Client: The target is an SCP2 domain-containing protein from Thermoprotei: MSTFIFPSPEWAKKFCEALNNSKEYGEAGRVWVWPILFITTDLPENLRNLYPSDKPGFILDLYNGECRESRFFEDSSKADAPFVIIARFRDWVDVIQGRESPLSAFLKRKLVLVKGDMSAILRYVNAAIEMVKTAQSVGGV

The starting minibinder is: QSADKEEQIKFAKEIQETLEDLLREMAASSSSSSSSDSDFNAKSAKFLKEFLKEAKKILKEASQ

Structure prediction before any mutation:
Amino acid sequence: MSTFIFPSPEWAKKFCEALNNSKEYGEAGRVWVWPILFITTDLPENLRNLYPSDKPGFILDLYNGECRESRFFEDSSKADAPFVIIARFRDWVDVIQGRESPLSAFLKRKLVLVKGDMSAILRYVNAAIEMVKTAQSVGGV
Amino acid sequence: QSADKEEQIKFAKEIQETLEDLLREMAASSSSSSSSDSDFNAKSAKFLKEFLKEAKKILKEASQ
């Protein structure tokens, strides 16, 4: 069915759409109104050929339980958002496939919040959990 | 590699303090909340307590 791969413009668009179709995220993400930039590094060779920067990223325009837009950057140095999270490709895949919880990954510094306030993320922990569950439903990893 | 471990410990301490404050705040607000808000706070508190436990485990192992 799905032939897109993480990370890609198609994957980010599907993730944004899936968030909008999730009742659970719609409830958990209320009052969260900040876009988040997700950056992937240390790509495997086949993806590195696609993204020579080795740091593609995408922004989700999250607002009050909705995802209003996805924007993809083959080179994340051209992107910015009030919250920025970086992880290696392998670490993103572990979280997306459910092998590591997002909170455990933050604690182990596998996911690193490089811009924004971690206490804001923790206050809305249910939204983070539902986002990961939604990402698991997208596939492509 | 040891620098990554020191940064993990520092982060775990910050997380422990933040989580303890948040859980205290949530417990206080639940006494005045509606039942639907109370369910939301209980679910959030469960995840945060699990996260707090993990942070404390990291800090305990580092003190050995």

Consultant: Every structure and binding change here is computed, a model's prediction for each variant and not a measurement.

Client: Round one is S44A/L59I. The binder's S44 hydrogen-bonds to the target's N126, while L59 has no steady contact. Does this undermine what the starting design does well?

Consultant: No, it is predicted to keep pace, and the starting design stays the incumbent. A44 only grazes the target's V125 and N126, and I59 makes no steady contact either. The serine's hydrogen bond seems dispensable.

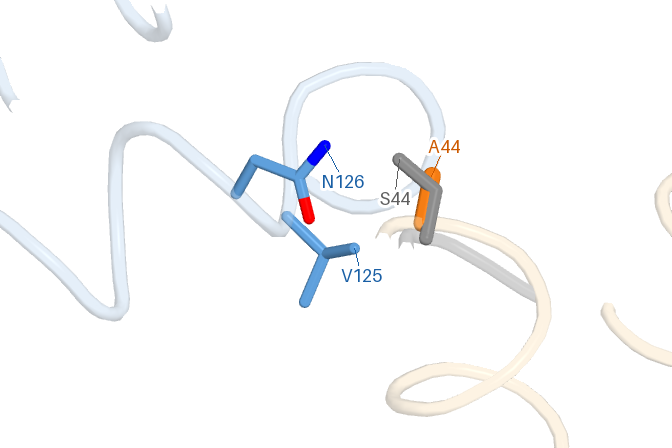
S44A beside target V125 and N126, with the old side chain gray, the new one orange and target residues blue. Throughout, dashed lines are the polar contacts of just the one model drawn; the text counts only contacts that most of the models share.

Client: Next is T18K/I58Y. T18 rests against the target's S119 and L122, and I58 against L107. Is binding diminished?

Consultant: No, predicted binding is enhanced, making this the incumbent. K18 lies against the target's M118 and L122, and Y58 against K108. Lysine's hydrocarbon stem and tyrosine's ring may cover more surface, though I cannot divide the credit.

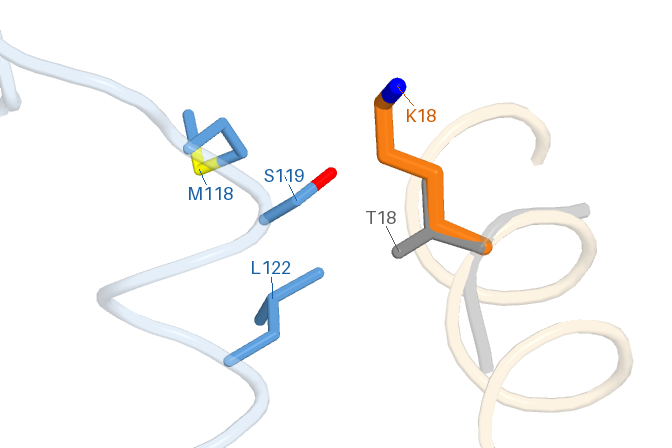
T18K with target M118, S119 and L122.

Client: Would you expect K18E/L19Y to help? Both old residues touch the target's L122, and K18 also meets M118.

Consultant: No, it should greatly hinder engagement. No reliable bound arrangement emerges, so I can only suggest that a carboxylate suits this greasy patch poorly, or that tyrosine crowds it.

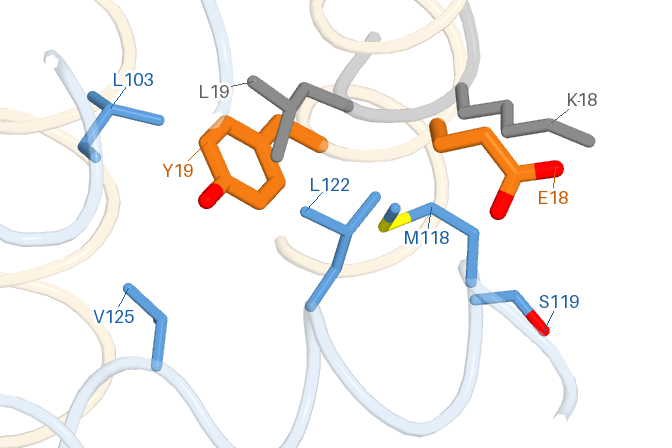
K18E/L19Y with target L103, M118, S119, L122 and V125.

Client: Does I15M/S34G undermine the incumbent? I15 nestles among the target's F106, L107, M118 and L122, while S34 sits in a loop without steady contact.

Consultant: Yes, in the prediction it does. M15 retains only the target's M118 and L122, and G34 stays clear. Branched isoleucine probably fills this spot better than flexible methionine.

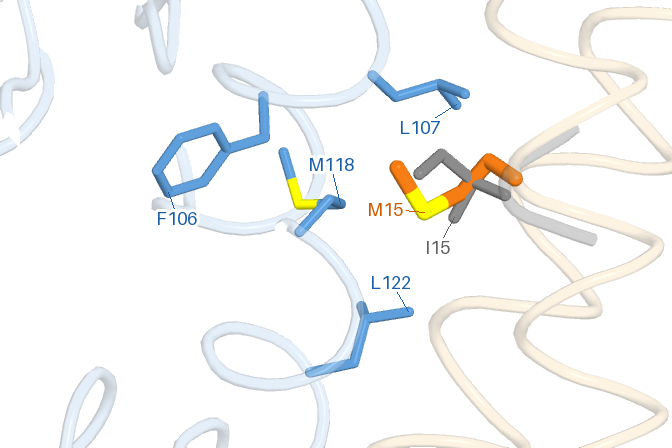
I15M with target F106, L107, M118 and L122.

Client: In L48N/E54Y, the leucine touches the target's V125, and the glutamate L103 and L107. Is binding diminished?

Consultant: Yes, modelled binding is diminished. Y54 hydrogen-bonds to the target's S104 and leans on L107, but N48 merely brushes L122 and V125. A polar amide may be a poor partner for those hydrophobic residues.

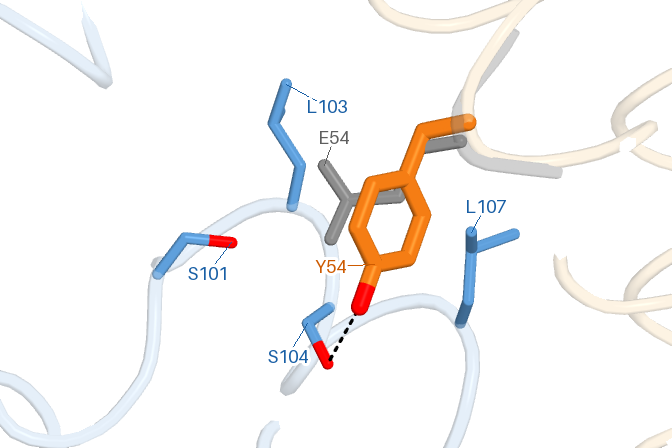
E54Y with target S101, L103, S104 and L107.

Client: Should Q8A/I15M help? Q8 lies against the target's K108 and hydrogen-bonds to its backbone, and I15 occupies the F106, L107, M118 and L122 patch.

Consultant: No, it should hinder engagement. Alanine cannot make that hydrogen bond, and M15 again loses the target's F106 and L107. Two setbacks sharing I15M cast suspicion on methionine.

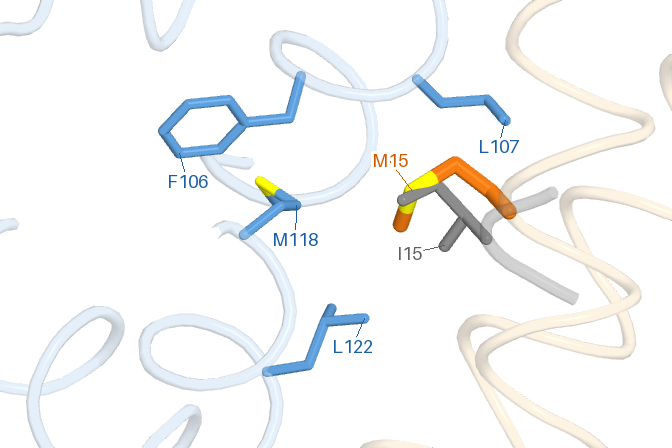
I15M with target F106, L107, M118 and L122.

Client: F47 meets the target's N126 and I129, while F51 spans L103, F106, L107, L122 and V125. Does F47L/F51V undermine that?

Consultant: Yes, severely: the prediction finds no convincing complex. Both rings give way to smaller aliphatic groups, and valine may leave much of the hydrophobic center unfilled.

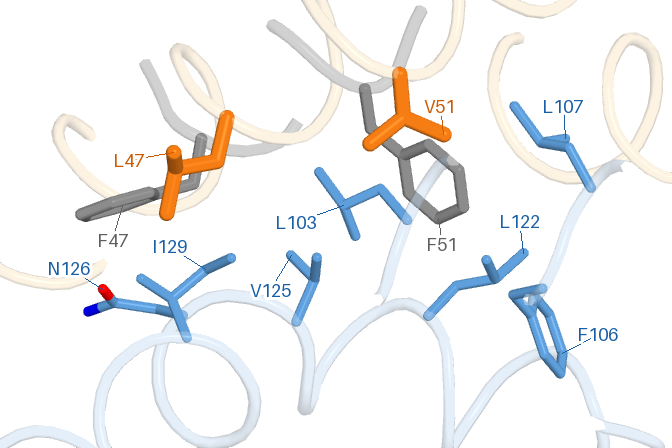
F47L/F51V with target L103, F106, L107, L122, V125, N126 and I129.

Client: Is binding diminished with F11H/K18I? F11 contacts the target's F106, L107, R109 and M118, and K18 contacts M118 and L122.

Consultant: No, computed binding is enhanced, and this becomes the incumbent. H11 stays against the target's L107 and R109 while hydrogen-bonding to F106's backbone. I18 covers M118, S119 and L122. Histidine offers a ring with a polar edge, and isoleucine plausibly suits the greasy patch; either could be responsible.

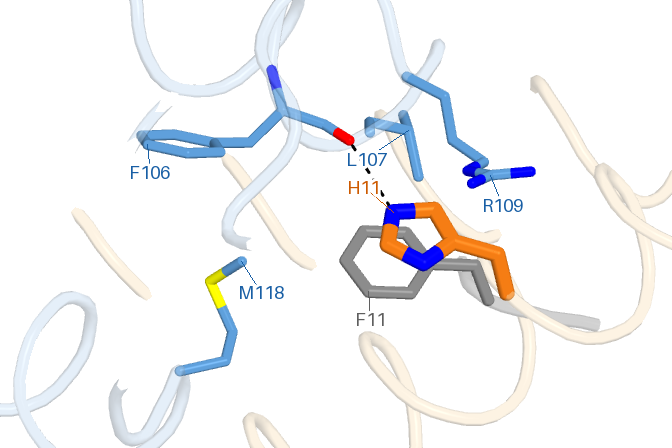
F11H with target F106, L107, R109 and M118.

Client: Would K43L/Y58G help? K43 touches the target's N126, and Y58 covers L107 and K108.

Consultant: No, it should hinder engagement badly. L43 still reaches the target's N126, but G58 has no steady contact. Glycine removes the ring and tends to loosen helices, making it the likelier cause.

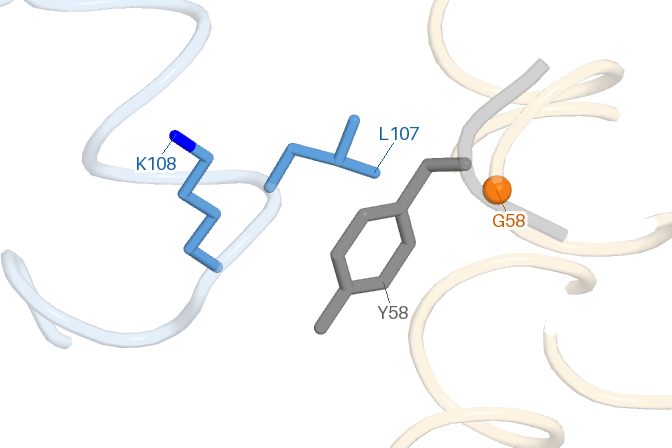
Y58G with target L107 and K108.

Client: Does Q8N/S44H undermine the incumbent? Q8 rests on the target's K108 and R109, and S44 hydrogen-bonds to N126.

Consultant: Yes, it is predicted to. N8 hydrogen-bonds to the target's R109 and H44 to R123's backbone, yet the binder's L48 slips off L122. New hydrogen bonds may not repay lost packing.

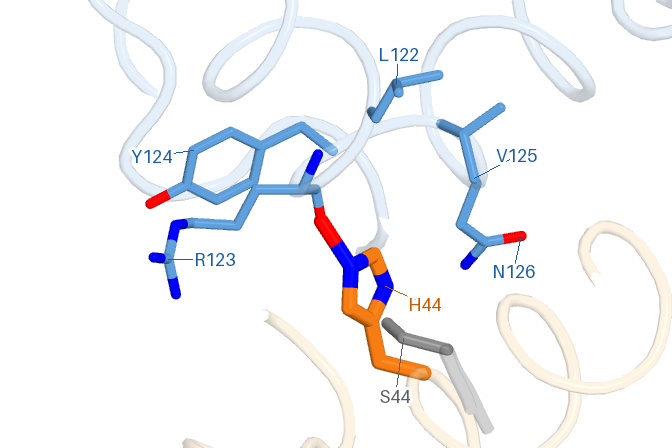
S44H with target L122, R123, Y124, V125 and N126.

Client: For L19V/A55L, the leucine contacts the target's L122 and the alanine L107. Is binding diminished?

Consultant: No, predicted binding is enhanced, so both substitutions join the incumbent. V19 scarcely reaches the target's L122, L55 rests on L107, and the binder's Q8 gains a hydrogen bond to R109. Shifting bulk toward L107 may seat the helices better, though the contacts leave that uncertain.

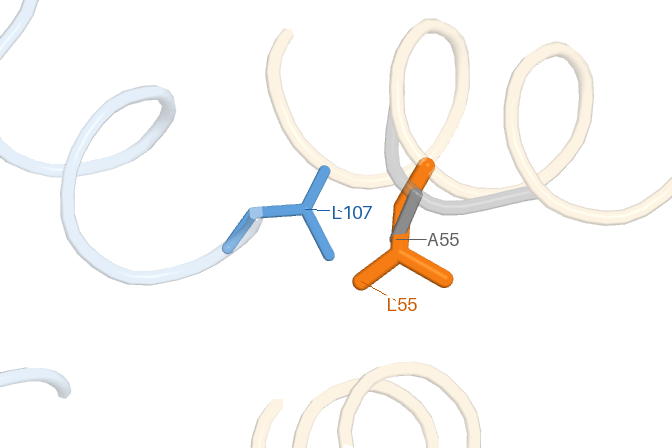
A55L with target L107.

Client: Would you expect S44N/F47H to help? S44 hydrogen-bonds to the target's N126, and F47 lies across V125, N126 and I129.

Consultant: Yes, it should help, and it becomes the incumbent. N44 fits against the target's Y124 and V125, hydrogen-bonding to the backbone of V125 and N126. H47 keeps I129 and hydrogen-bonds to N126. This edge seems to welcome well-placed polar groups.

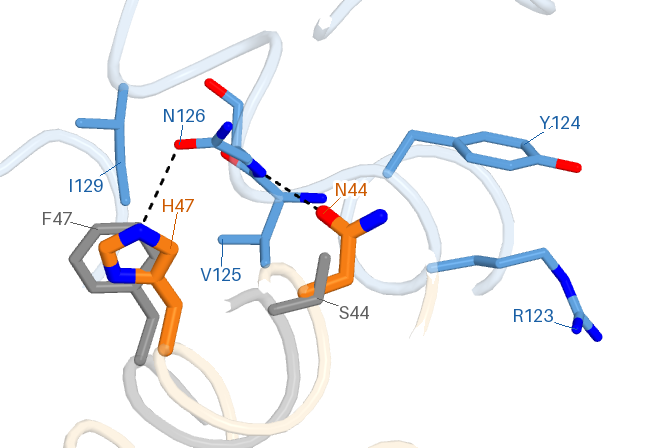
S44N/F47H with target R123, Y124, V125, N126 and I129.

Client: M26 touches the target's R123, and S36 just skims its R30. Does M26D/S36R undermine the incumbent?

Consultant: No, it keeps pace in the prediction, so the incumbent stands. D26 loses contact, while R36 forms a salt bridge with the target's E27 but sits near the positive R30. Gains and losses may cancel.

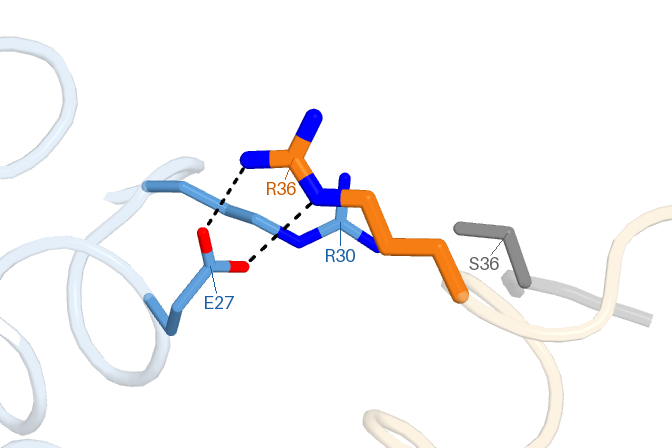
S36R with target E27 and R30.

Client: Is binding diminished with F51E/Y58L? F51 sits on the target's L103 and L107, and Y58 on L107 and K108.

Consultant: Yes, modelled binding falls sharply. E51 keeps only the target's L103, and L58 has no steady contact. Charge on a hydrophobic patch is probably costly, and leucine seems to lack tyrosine's reach.

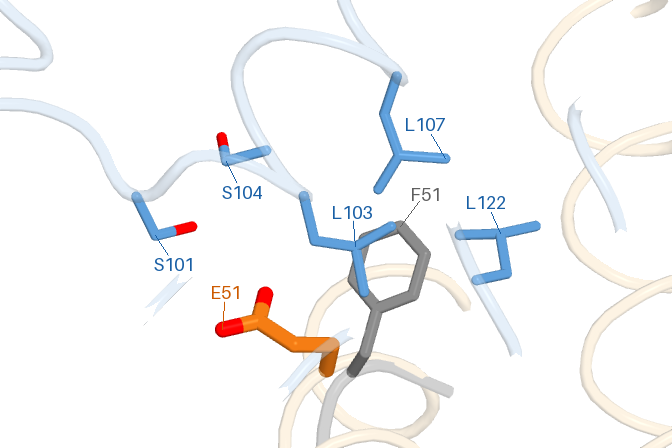
F51E with target S101, L103, S104, L107 and L122.

Client: Should F40I/F51W help? F40 lies among the target's A28, R30, V31 and Y124, with F51 on L103 and L107.

Consultant: No, it should hinder engagement. I40 retains only the target's V31, suggesting that a broad ring matters there. W51 keeps both leucines, but the binder's Q8 loses its hydrogen bonds, perhaps because the extra bulk shifts the helices.

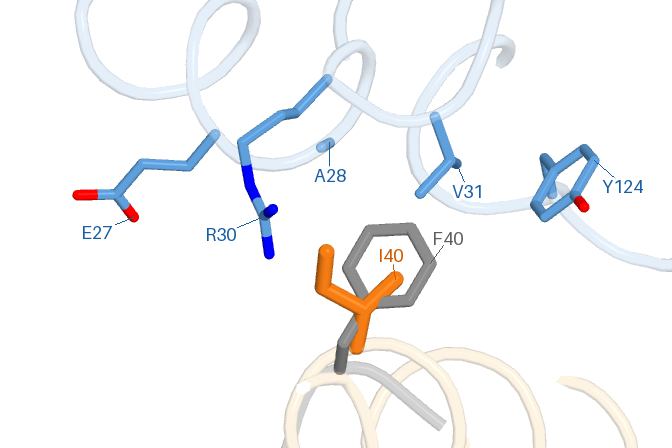
F40I with target E27, A28, R30, V31 and Y124.

Client: E25 forms a salt bridge with the target's R123, and E54 hydrogen-bonds to S104. Does E25V/E54R undermine that?

Consultant: Yes, the predicted loss is large. Neither replacement holds a steady contact. With the target's R123, K108 and R109 on this face, removing two acids and adding a base is probably unfavorable.

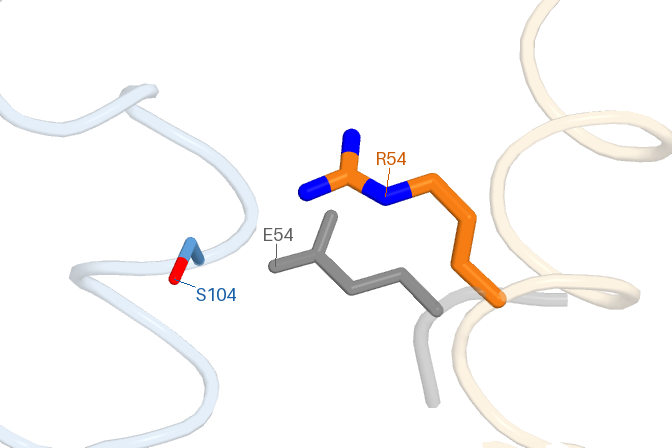
E54R with target S104.

Client: Is binding diminished with D4N/Q8R? D4 forms a salt bridge with the target's R109, while Q8 touches K108 and hydrogen-bonds to R109 and L107's backbone.

Consultant: No, predicted binding is undiminished, and the incumbent stays. Both positions lose steady contact, so the contacts don't explain the result. Those polar links may be optional.

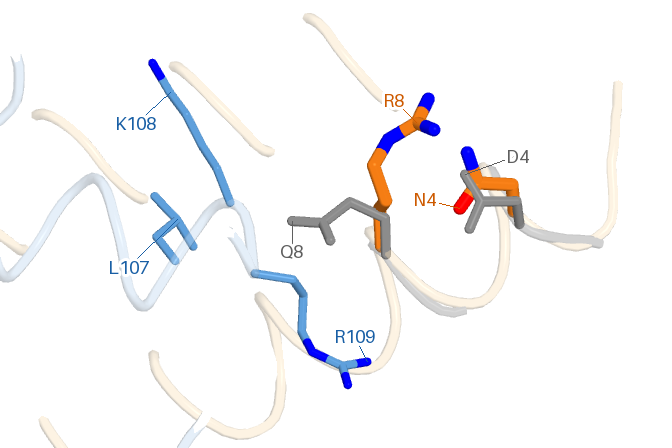
D4N/Q8R with target L107, K108 and R109.

Client: Would L48Y/E54T help? L48 contacts the target's L122 and V125, and E54 hydrogen-bonds to S104.

Consultant: No, it should hinder engagement greatly. Y48 hydrogen-bonds to the target's backbone at L122 and R123, but T54 loses contact and the binder's D37 loses its salt bridge with the target's R30. Tyrosine may wedge the surfaces apart, and threonine may fall short of S104.

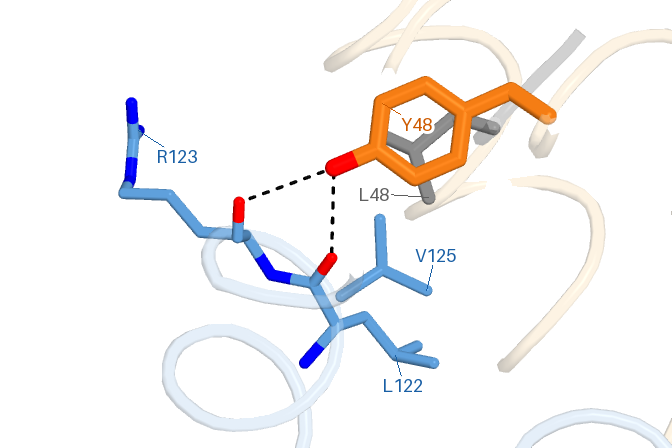
L48Y with target L122, R123 and V125.

Client: Does L22K/E54S undermine the incumbent? L22 lies against the target's L122 and R123, and E54 hydrogen-bonds to S104.

Consultant: Yes, by prediction it does. K22 keeps only the target's R123, S54 loses contact, and the binder's E25 loses its salt bridge. Lysine beside arginine may disturb that pairing.

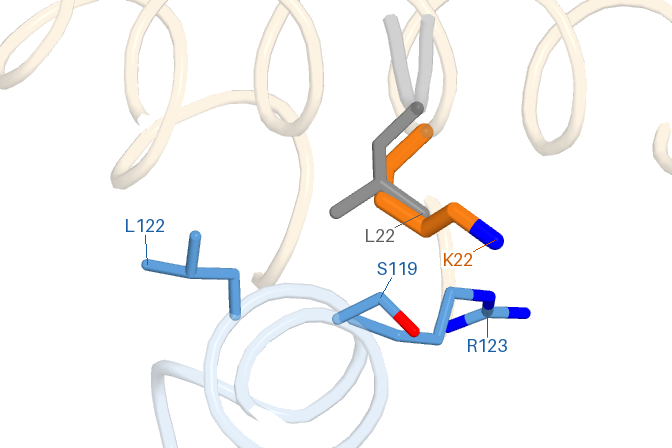
L22K with target S119, L122 and R123.

Client: Which design comes out best?

Consultant: The incumbent from round twelve, predicted to bind far better than the start. It carries F11H, T18I, L19V, S44N, F47H, A55L and I58Y: QSADKEEQIKHAKEIQEIVEDLLREMAASSSSSSSSDSDFNAKNAKHLKEFLKELKKYLKEASQ

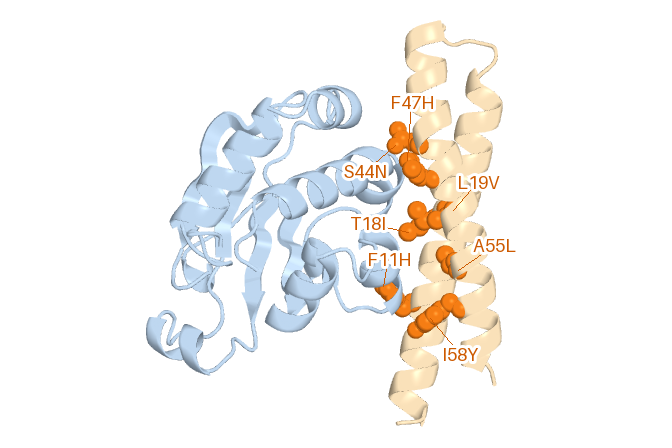
The final complex, with the target pale blue, the binder pale orange and side chains differing from the start as orange spheres.

Client: What does this target want from a binder?

Consultant: The predictions favor hydrophobic cover for the target's L103, L107, M118, L122 and V125, supplied by the binder's I15, I18, L22, L48, F51 and L55. They favor aromatic rings at the flanks, with F40 by the target's V31 and Y124, and Y58 over L107 and K108.

At the rim, they favor hydrogen-bonding side chains: H11 toward the target's F106 backbone, N44 and H47 toward N126, and E54 toward S104, with acidic E25 facing R123. The binder's D4 and Q8 look more negotiable.

They disfavor charged or polar groups at binder positions 22, 48 and 51, methionine at 15, tyrosine at 19 or 48, and replacing F40, F51, E54 or Y58. Since substitutions come in pairs, each single-position preference remains an inference.